# Refining an antibody Fv against a rhodanese domain-containing protein

The starting design is an antibody Fv that sits across helices and loops of a rhodanese domain-containing protein from Eubacteriales.

Target: MREEKLLNYLKTSCHGRENRKSGRELARTLGIHVKDLQKLVKRLRKKKKPIASDQYGYYYAATAAELCDSMDFLQGMADGLMEDIRNMRGSLNSYREKEGEQNG

Starting design: VH: DVQLVESGGGLVQPGGSRKLSCAASGFTFSKHRMHWVRQAPEKGLEWVAYISRLFSYAYYADTVKGRFTISRDNPKNTLFLQMTSLRSEDTAMYYCARADRRVGTILRWMAVWGAGTTVTVSS VL: DIQLTQSPASLAVSLGQRVTISCRASESLKDGEDEYLQWYQQKPGQPPKLLIYAASNLASGVPARFSGSGSGTDFSLNIHPVEEDDIAMYFCQQNKNEPYTFGGGTKLEIK

Structure prediction before any mutation:
């Protein structure tokens, strides 16, 4: 099973931040596409496996501090997406103002 | 304007307790890891503790582990340091600091500092 | 724990000269392409102020006469030309591994 194969590889060969592997390298090692790797990582995290990631790759977290750093990394990306949506909402309000003027 | 203001310092007897506060304003407090750093009179800087932005994960210097507790109240934009079993070597200026980060990385640095509050532990 | 050794402990220089402050770590501060070393300035009676983050990045509002360099275990803060406003203590700090640690500090004076 691809998911179990990824988990075992991370636990044995990518344990701790110093042993992280890029998504490209992991995908190549498992013989899968990078998008499939991302889906497998999501499944493992859903099962509460401590699969950490940062800008350099993926690893099995060796400590709570490593996992917290990874969660902060992911939260920072989520914050950026939310900011984009808020900025786009500002543009939407501009369209509403134009519609209000046309109705007046 | 970004601002950190510490309070709660003062004179304390050995073995006593003290709770420090750090009031934050001008930024989204809940988005930042927060630190306490202390400096004994005419000495260098010593990192004390940090607390994560989410889930109240905290890490402590060995010199204070078990005696100090860092906490935060995000709705009130306030950081705390509960100190117990105080010793003369805990005498210091206590600074709170806001960590900034580079988006897309795990890099952080202590970008914003308060003016500090002094704790003096004396018989 | 990662120990940081700063040198010199103090120095006095003339205005306009170049100052180099060294910070040596007991183990590498590199992780990936990043160096987990900061420099702070502390003027008398003031809190620390960030100068350099991640070894070589100048913090916002810091004059270009400050620069940082180095990698692995050996790092430097350079000040050129030295101005009277630079009278301060200077500290390096690592945040690669907990507990975070500071160097012992370097006192800069003007002759």
């Amino acid at each position: 099973m691809r998911e179990e194969k990824l988990l075992n590889y991370l636990k044995t060969s990518c344990h701790g931040r110093e042993n992280r592997k890029s998504g490209r390298e992991l995908a190549r090692t498992l013989g899968i596409h990078v998008k499939d790797l991302q889906k497998l990582v999501k499944r493992l995290r859903k099962k509460k496996k401590p699969i950490a990631s940062d800008q350099y790759g993926y690893y099995y977290a060796a400590t709570a501090a490593e996992l917290c750093d990874s969660m902060d990394f992911l939260q920072g990306m989520a914050d950026g997406l939310m900011e984009d949506i808020r900025n786009m909402r500002g543009s939407l309000n501009s369209y509403r103002e134009k519609e209000g003027e046309q109705n007046g | 304007d970004v601002q950190l203001v510490e309070s709660g310092g003062g004179l304390v007897q050995p073995g006593g307790s003290r709770k420090l506060s750090c009031a934050a304003s001008g930024f989204t407090f809940s988005k930042h890891r927060m630190h306490w750093v202390r400096q004994a009179p005419e000495k260098g800087l010593e990192w004390v503790a940090y607390i994560s932005r989410l889930f109240s994960y905290a890490y402590y210097a060995d010199t204070v582990k078990g005696r100090f507790t860092i906490s935060r109240d995000n709705p009130k934009n306030t950081l705390f340091l509960q100190m117990t079993s105080l010793r003369s070597e805990d005498t210091a200026m206590y600074y709170c600091a806001r960590a900034d980060r580079r988006v897309g990385t795990i890099l952080r640095w202590m970008a914003v500092w308060g003016a500090g509050t002094t704790v003096t532990v004396s018989s | 724990d990662i120990q940081l050794t700063q040198s010199p402990a103090s120095l006095a220089v003339s205005l306009g000269q170049r100052v180099t402050i060294s910070c040596r770590a007991s183990e590498s501060l590199k992780d990936g392409e990043d160096e987990y070393l900061q420099w702070y300035q502390q003027k008398p009676g003031q809190p620390p102020k960030l100068l350099i983050y991640a070894a070589s990045n100048l913090a916002s509002g810091v004059p270009a006469r400050f620069s940082g360099s180095g990698s692995g275990t050996d790092f430097s803060l350079n000040i050129h030309p030295v101005e009277e406003d630079d009278i301060a203590m200077y500290f390096c700090q690592q945040n690669k591994n907990e507990p975070y640690t500071f160097g012992g500090g370097t006192k800069l004076e003007i002759k």

All structures and outcomes here are computational predictions about the interface, not measurements. Numbering is sequential along each chain.

Heavy-chain Arg33, Arg53 and Arg108 form salt bridges with an acidic stretch of target helix: Asp69, Asp72 and Asp79. Heavy-chain Leu54, Phe55 and Tyr57 rest along that helix, while heavy-chain Ile106 lies against target Arg17 and Phe73. The light chain meets the target loops bearing Arg17, Arg20, Gln55 and Tyr56.

Each design is built on, and compared with, the best so far, called the template.

## Design 1: heavy-chain Ile106Tyr + light-chain Asp31Tyr

Do you think Ile106Tyr + Asp31Tyr pushes affinity up or down?

Prediction: Far down.

In the template, heavy-chain Ile106 contacts target Arg17 and Phe73, and light-chain Asp31 forms salt bridges with target Arg17 and Arg20. The tyrosines add bulk and remove a charge, but the variant cannot be placed reliably on the target, so contacts cannot explain the loss.

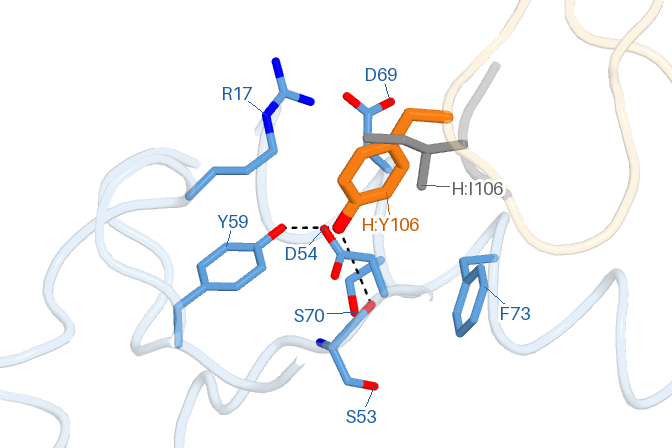
Heavy-chain Ile106Tyr, with the old side chain gray, the new one orange, and target residues including Arg17, Asp54 and Phe73 blue. Each close-up shows one of several predicted models, with close polar atoms joined by dashes; the description keeps to bonds found in a majority of the models.

## Design 2: heavy-chain Leu54Ile

What is your verdict on Leu54Ile: tighter, looser or the same binding?

Prediction: About the same.

Both side chains lie against target Gln75. They are equal in size and similarly hydrophobic, so moving the branch point seems to matter little. The template keeps leucine.

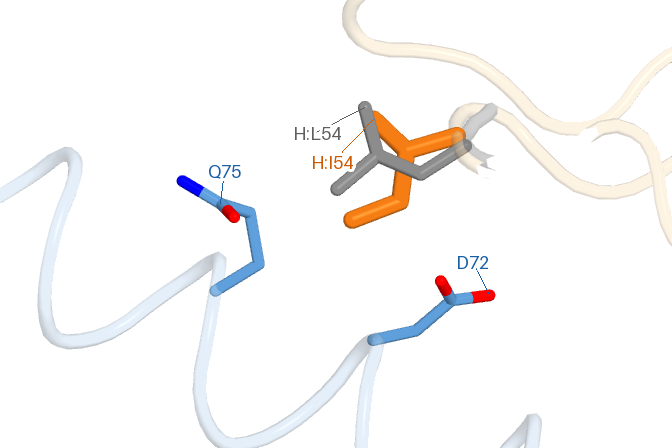
Heavy-chain Leu54Ile beside target Asp72 and Gln75.

## Design 3: light-chain Gly32Lys

Does Gly32Lys enhance binding to the target?

Prediction: Yes, it enhances binding.

Glycine only grazes target Arg20 and Tyr56, whereas lysine settles against both. Its long hydrocarbon stem probably supplies enough packing to offset placing a positive charge near arginine. Nearby, light-chain Asp31 is no longer close to the like charge of target Asp54, which may also help. This design becomes the template.

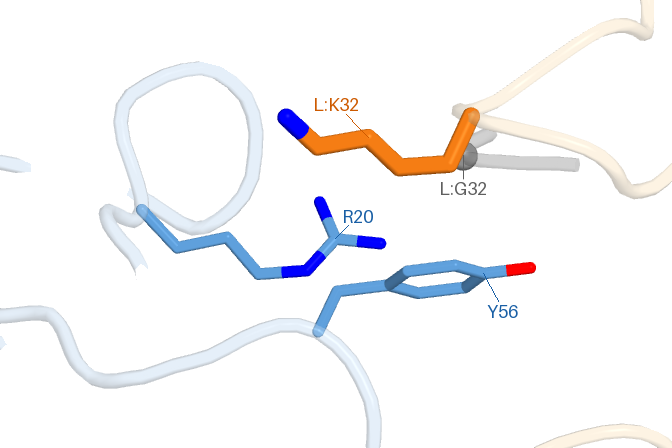
Light-chain Gly32Lys with target Arg20 and Tyr56.

## Design 4: light-chain Asp31Glu

Is it fair to say that Asp31Glu outperforms the template in binding?

Prediction: No, it underperforms.

In this template, the aspartate pairs with target Arg20. The longer glutamate forms salt bridges with both Arg17 and Arg20, but also approaches target Glu18. Repulsion there, and the cost of ordering a more flexible side chain, may outweigh the added attraction.

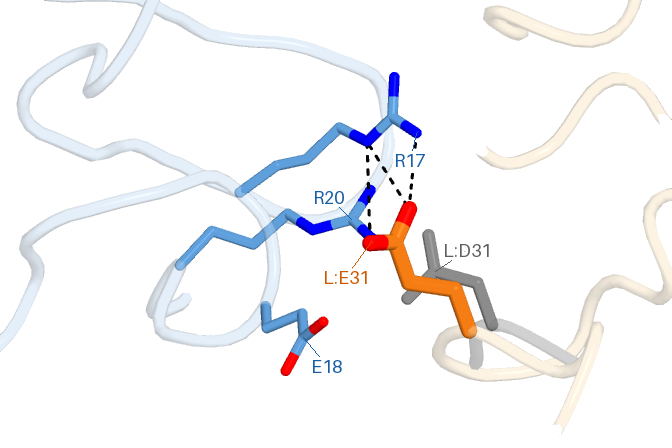
Light-chain Asp31Glu among target Arg17, Glu18 and Arg20.

## Design 5: heavy-chain Leu54Ile

With light-chain Lys32 now in place, does Leu54Ile raise binding?

Prediction: It doesn't; binding is essentially flat.

Isoleucine again takes over leucine's contact with target Gln75. Heavy-chain Tyr57 loses its hydrogen bond to the backbone of target Ala65, acquired in Design 3, at no evident cost. Leucine stays.

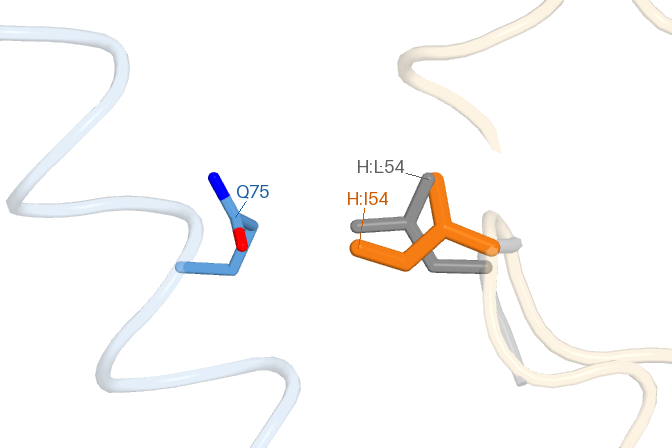
Heavy-chain Leu54Ile next to target Gln75.

## Design 6: heavy-chain Tyr57Phe

Does Tyr57Phe favor binding or disfavor it?

Prediction: It favors binding.

Removing the hydroxyl gives up the hydrogen bond to the target backbone, but the ring still covers target Ala64, Ala65 and Cys68. This largely nonpolar patch plausibly prefers a ring with no polar group to pull out of water. Heavy-chain Leu54 also gains contact with target Met71. Phenylalanine is carried forward.

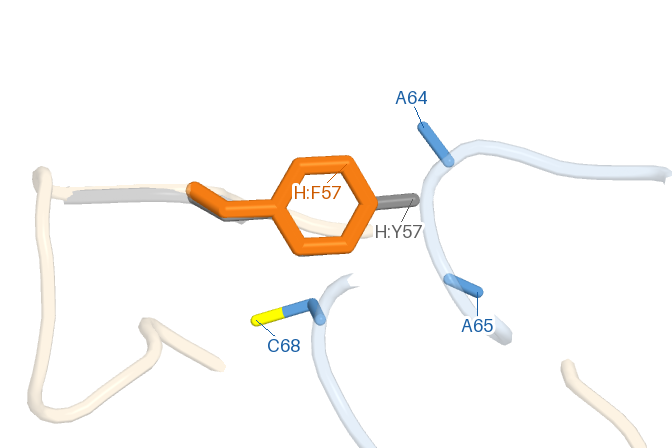
Heavy-chain Tyr57Phe with target Ala64, Ala65 and Cys68.

## Design 7: light-chain Glu33Lys

Would you expect Glu33Lys to move affinity up or down?

Prediction: Neither direction, it seems.

Glutamate and lysine each merely brush target Tyr56. Neither forms a salt bridge with the target, which may be why reversing the charge is tolerated. The template keeps glutamate.

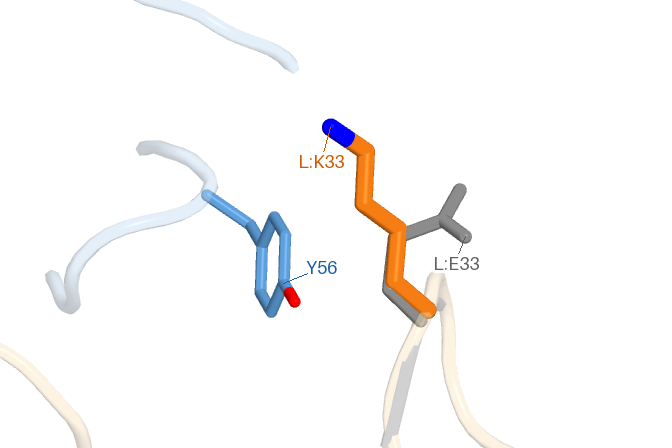
Light-chain Glu33Lys beside target Tyr56.

## Design 8: heavy-chain Ser52Ala + light-chain Asp31Ser

Is binding tighter, looser or the same with Ser52Ala + Asp31Ser?

Prediction: Tighter.

Light-chain position 31 trades its salt bridge with target Arg20 for hydrogen bonds to target Glu18 and Arg20. A neutral hydroxyl can both donate and accept, which may suit this mix of charges. At heavy-chain position 52, serine skims target Cys68, and alanine skims both Cys68 and Asp72. The contributions cannot be separated, and both replacements enter the template.

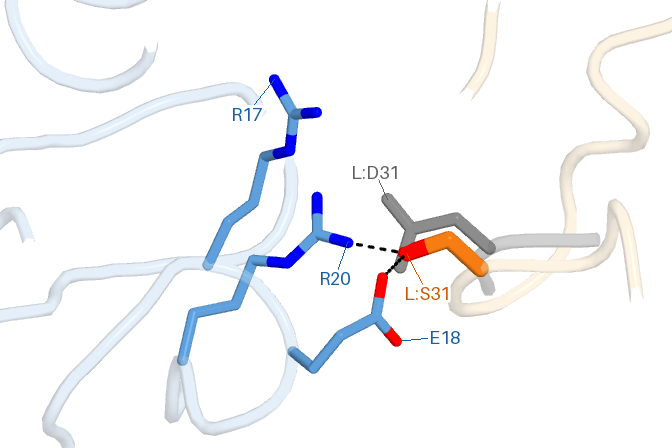
Light-chain Asp31Ser among target Arg17, Glu18 and Arg20.

## Design 9: heavy-chain Ala52Ser + light-chain Glu33Asp

Does the Ala52Ser + Glu33Asp variant enhance binding?

Prediction: No, it reduces binding.

Light-chain Glu33 rests against target Tyr56 in this template, and the shorter aspartate hardly reaches it. The restored heavy-chain serine lacks alanine's faint contact with target Cys68, and heavy-chain Leu54 parts from target Met71. Either replacement could be responsible.

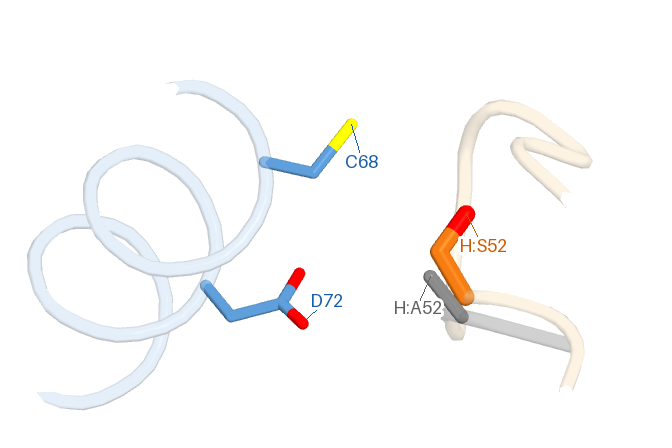
Heavy-chain Ala52Ser near target Cys68 and Asp72.

## Design 10: heavy-chain Phe57Trp

Is it true that Phe57Trp binds better than the template?

Prediction: No, it binds less well.

Tryptophan keeps phenylalanine's contacts with target Ala64 and Cys68 but loses Ala65. The larger ring system apparently fits this small patch less snugly, despite offering more surface.

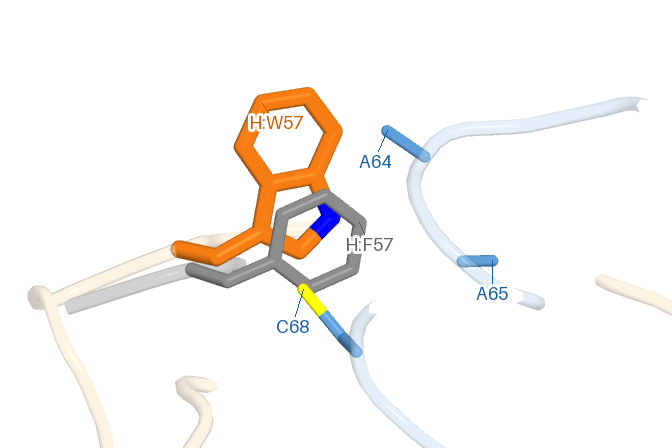
Heavy-chain Phe57Trp with target Ala64, Ala65 and Cys68.

## Design 11: heavy-chain Arg108Thr

Would you say Arg108Thr raises binding?

Prediction: It doesn't; binding stays about level.

Arginine forms salt bridges with target Asp69 and Asp72, while threonine makes no lasting contact with the target. The contacts alone do not explain why this costs so little. Heavy-chain Arg33 pairs with the same aspartates and may be enough. The template is unchanged.

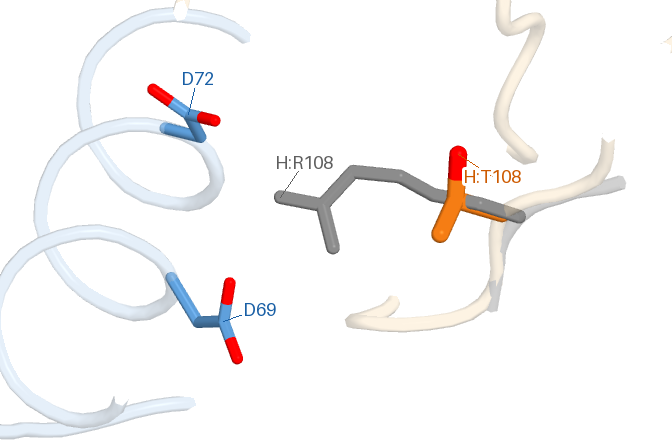
Heavy-chain Arg108Thr with target Asp69 and Asp72.

## Design 12: heavy-chain Ile106Tyr

On its own, does Ile106Tyr favor binding or disfavor it?

Prediction: It disfavors binding.

Isoleucine fits against target Asp54 and Phe73, with its backbone hydrogen-bonded to target Gln55. Tyrosine spreads across the target's Arg17, Asp54, Tyr59, Asp69 and Ser70, and hydrogen-bonds to its Tyr59 and Ser53 backbone. However, this position loses Phe73 and Gln55, and light-chain Asp34 also loses its bond to Gln55. The new, mostly polar contacts seem a poor exchange for the original fit.

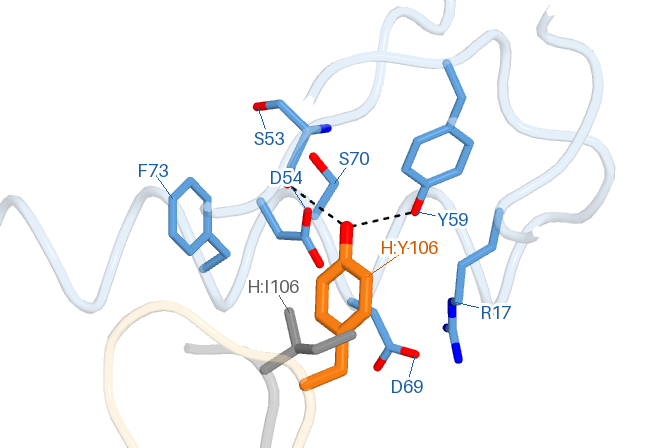
Heavy-chain Ile106Tyr amid target Arg17, Ser53, Asp54, Tyr59, Asp69, Ser70 and Phe73.

## Design 13: heavy-chain Arg108Ile + light-chain Asp34Ile

In your view, does Arg108Ile + Asp34Ile send affinity up or down?

Prediction: Down.

Heavy-chain position 108 loses its salt bridges with target Asp69 and Asp72. Light-chain position 34 still touches target Tyr56, but isoleucine cannot make aspartate's hydrogen bonds to Gln55 and Tyr56. Since losing the arginine is tolerated in Design 11, those hydrogen bonds are the likelier cause, although neither isoleucine is tested alone.

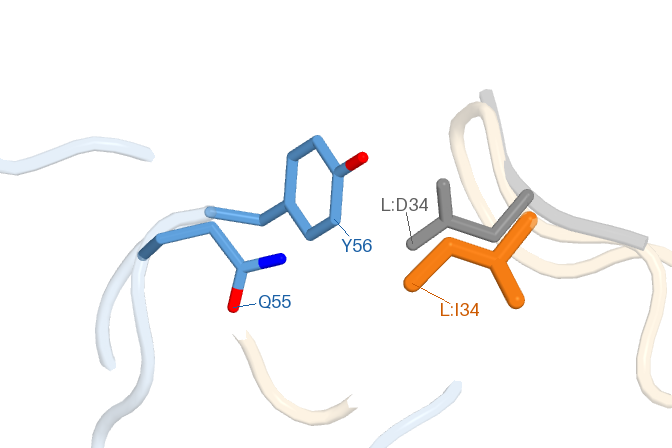
Light-chain Asp34Ile beside target Gln55 and Tyr56.

## Design 14: heavy-chain Phe55Leu + Phe57Glu

What is your call on Phe55Leu + Phe57Glu: tighter, looser or the same?

Prediction: Much looser.

Leucine preserves the contact with target Met71. Glutamate touches only target Cys68, giving up Ala64 and Ala65. Swapping a ring for a negative charge on a nonpolar patch of an acidic helix is probably costly, though the smaller leucine may contribute too.

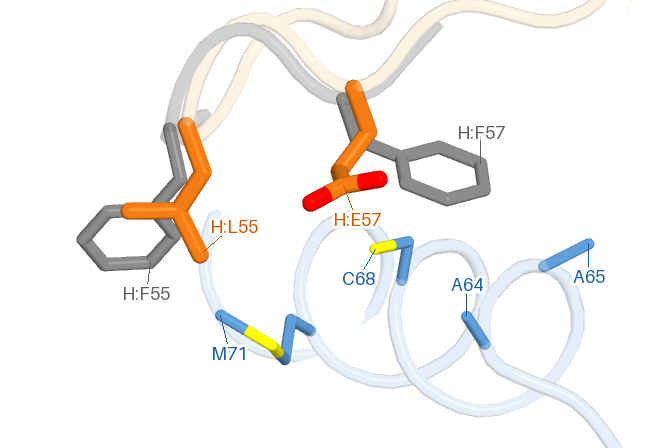
Heavy-chain Phe55Leu + Phe57Glu with target Ala64, Ala65, Cys68 and Met71.

## Design 15: heavy-chain Arg101Met + light-chain Lys32Gly

Does Arg101Met + Lys32Gly strengthen binding?

Prediction: No, binding is roughly unaltered.

Arginine hydrogen-bonds to the backbone of target Asp72, whereas methionine leans against that residue. Glycine gives up lysine's packing with target Arg20 and Tyr56 and its hydrogen bond to the Arg20 backbone. Heavy-chain Ile106 also exchanges its usual partners for target Asp69. Given Design 3, gains and losses may be cancelling. Neither replacement is kept.

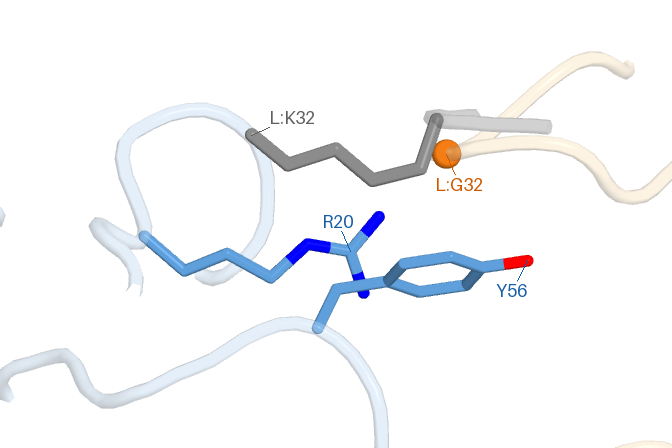
Light-chain Lys32Gly with target Arg20 and Tyr56.

## Design 16: heavy-chain Ala52Leu

Would you agree that Ala52Leu outperforms the template?

Prediction: No, it underperforms by a wide margin.

Alanine only skims the target, while leucine presses onto target Ala64, Ala65 and Cys68, the patch used by heavy-chain Phe57. Salt bridges rearrange: heavy-chain Arg33 loses target Asp72, and heavy-chain Arg53 switches from target Asp79 to Asp72. The extra bulk appears to shift the binder out of its seat on the helix.

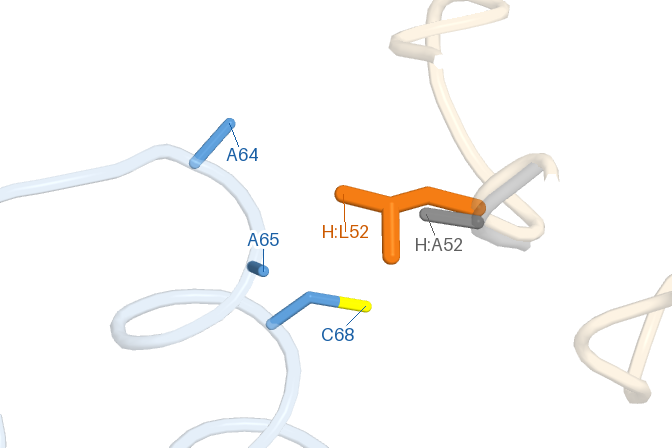
Heavy-chain Ala52Leu with target Ala64, Ala65 and Cys68, the old binder superimposed on the new pose.

## Design 17: heavy-chain Lys31Arg

Does Lys31Arg raise binding?

Prediction: It doesn't; binding is about flat.

Both side chains place a positive charge near target Arg86, so any repulsion presumably persists. The template keeps lysine.

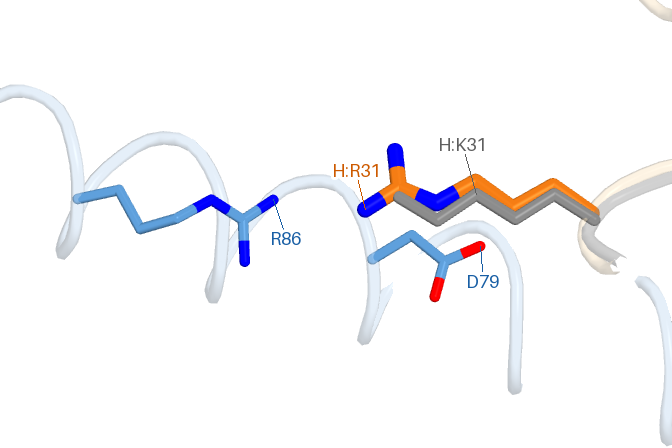
Heavy-chain Lys31Arg near target Asp79 and Arg86.

## The final design: heavy-chain Ser52Ala + Tyr57Phe, light-chain Asp31Ser + Gly32Lys

Design 8 is the best overall. Its interface is modelled with confidence, and it is predicted to bind far better than the starting design.

Final design: VH: DVQLVESGGGLVQPGGSRKLSCAASGFTFSKHRMHWVRQAPEKGLEWVAYIARLFSFAYYADTVKGRFTISRDNPKNTLFLQMTSLRSEDTAMYYCARADRRVGTILRWMAVWGAGTTVTVSS VL: DIQLTQSPASLAVSLGQRVTISCRASESLKSKEDEYLQWYQQKPGQPPKLLIYAASNLASGVPARFSGSGSGTDFSLNIHPVEEDDIAMYFCQQNKNEPYTFGGGTKLEIK

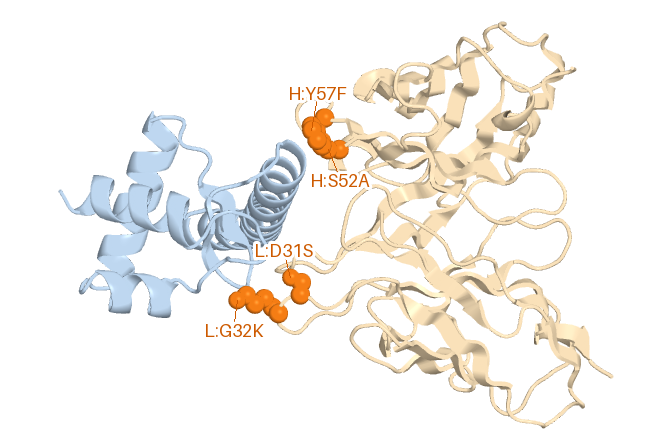
The final complex, with the target pale blue, the binder pale orange, and side chains that differ from the start as orange spheres.

## What this target wants from a binder

Along the target helix, the predictions favor a close nonpolar fit. At heavy-chain position 57, phenylalanine suits target Ala64, Ala65 and Cys68 better than tyrosine or tryptophan, and a negative charge looks risky. Heavy-chain position 52 is best kept small, while heavy-chain Leu54 and Phe55 cover target Met71. Heavy-chain Arg33 and Arg53 match the helix's aspartates, though neither is varied here, and heavy-chain Arg108 appears replaceable.

At heavy-chain position 106, isoleucine against target Phe73 is favored over tyrosine.

At the target loops, the favored light chain has a small, neutral hydrogen-bonding residue at position 31, lysine at 32 lying along target Arg20 and Tyr56, and aspartate at 34 bonding to target Gln55 and Tyr56. The support for light-chain Ser31 and Asp34 comes from paired replacements and is less certain.

Above all, the predictions argue against adding bulk merely to gain contacts. Light-chain Glu31, heavy-chain Leu52 and heavy-chain Tyr106 each touch more of the target, yet each lowers predicted binding.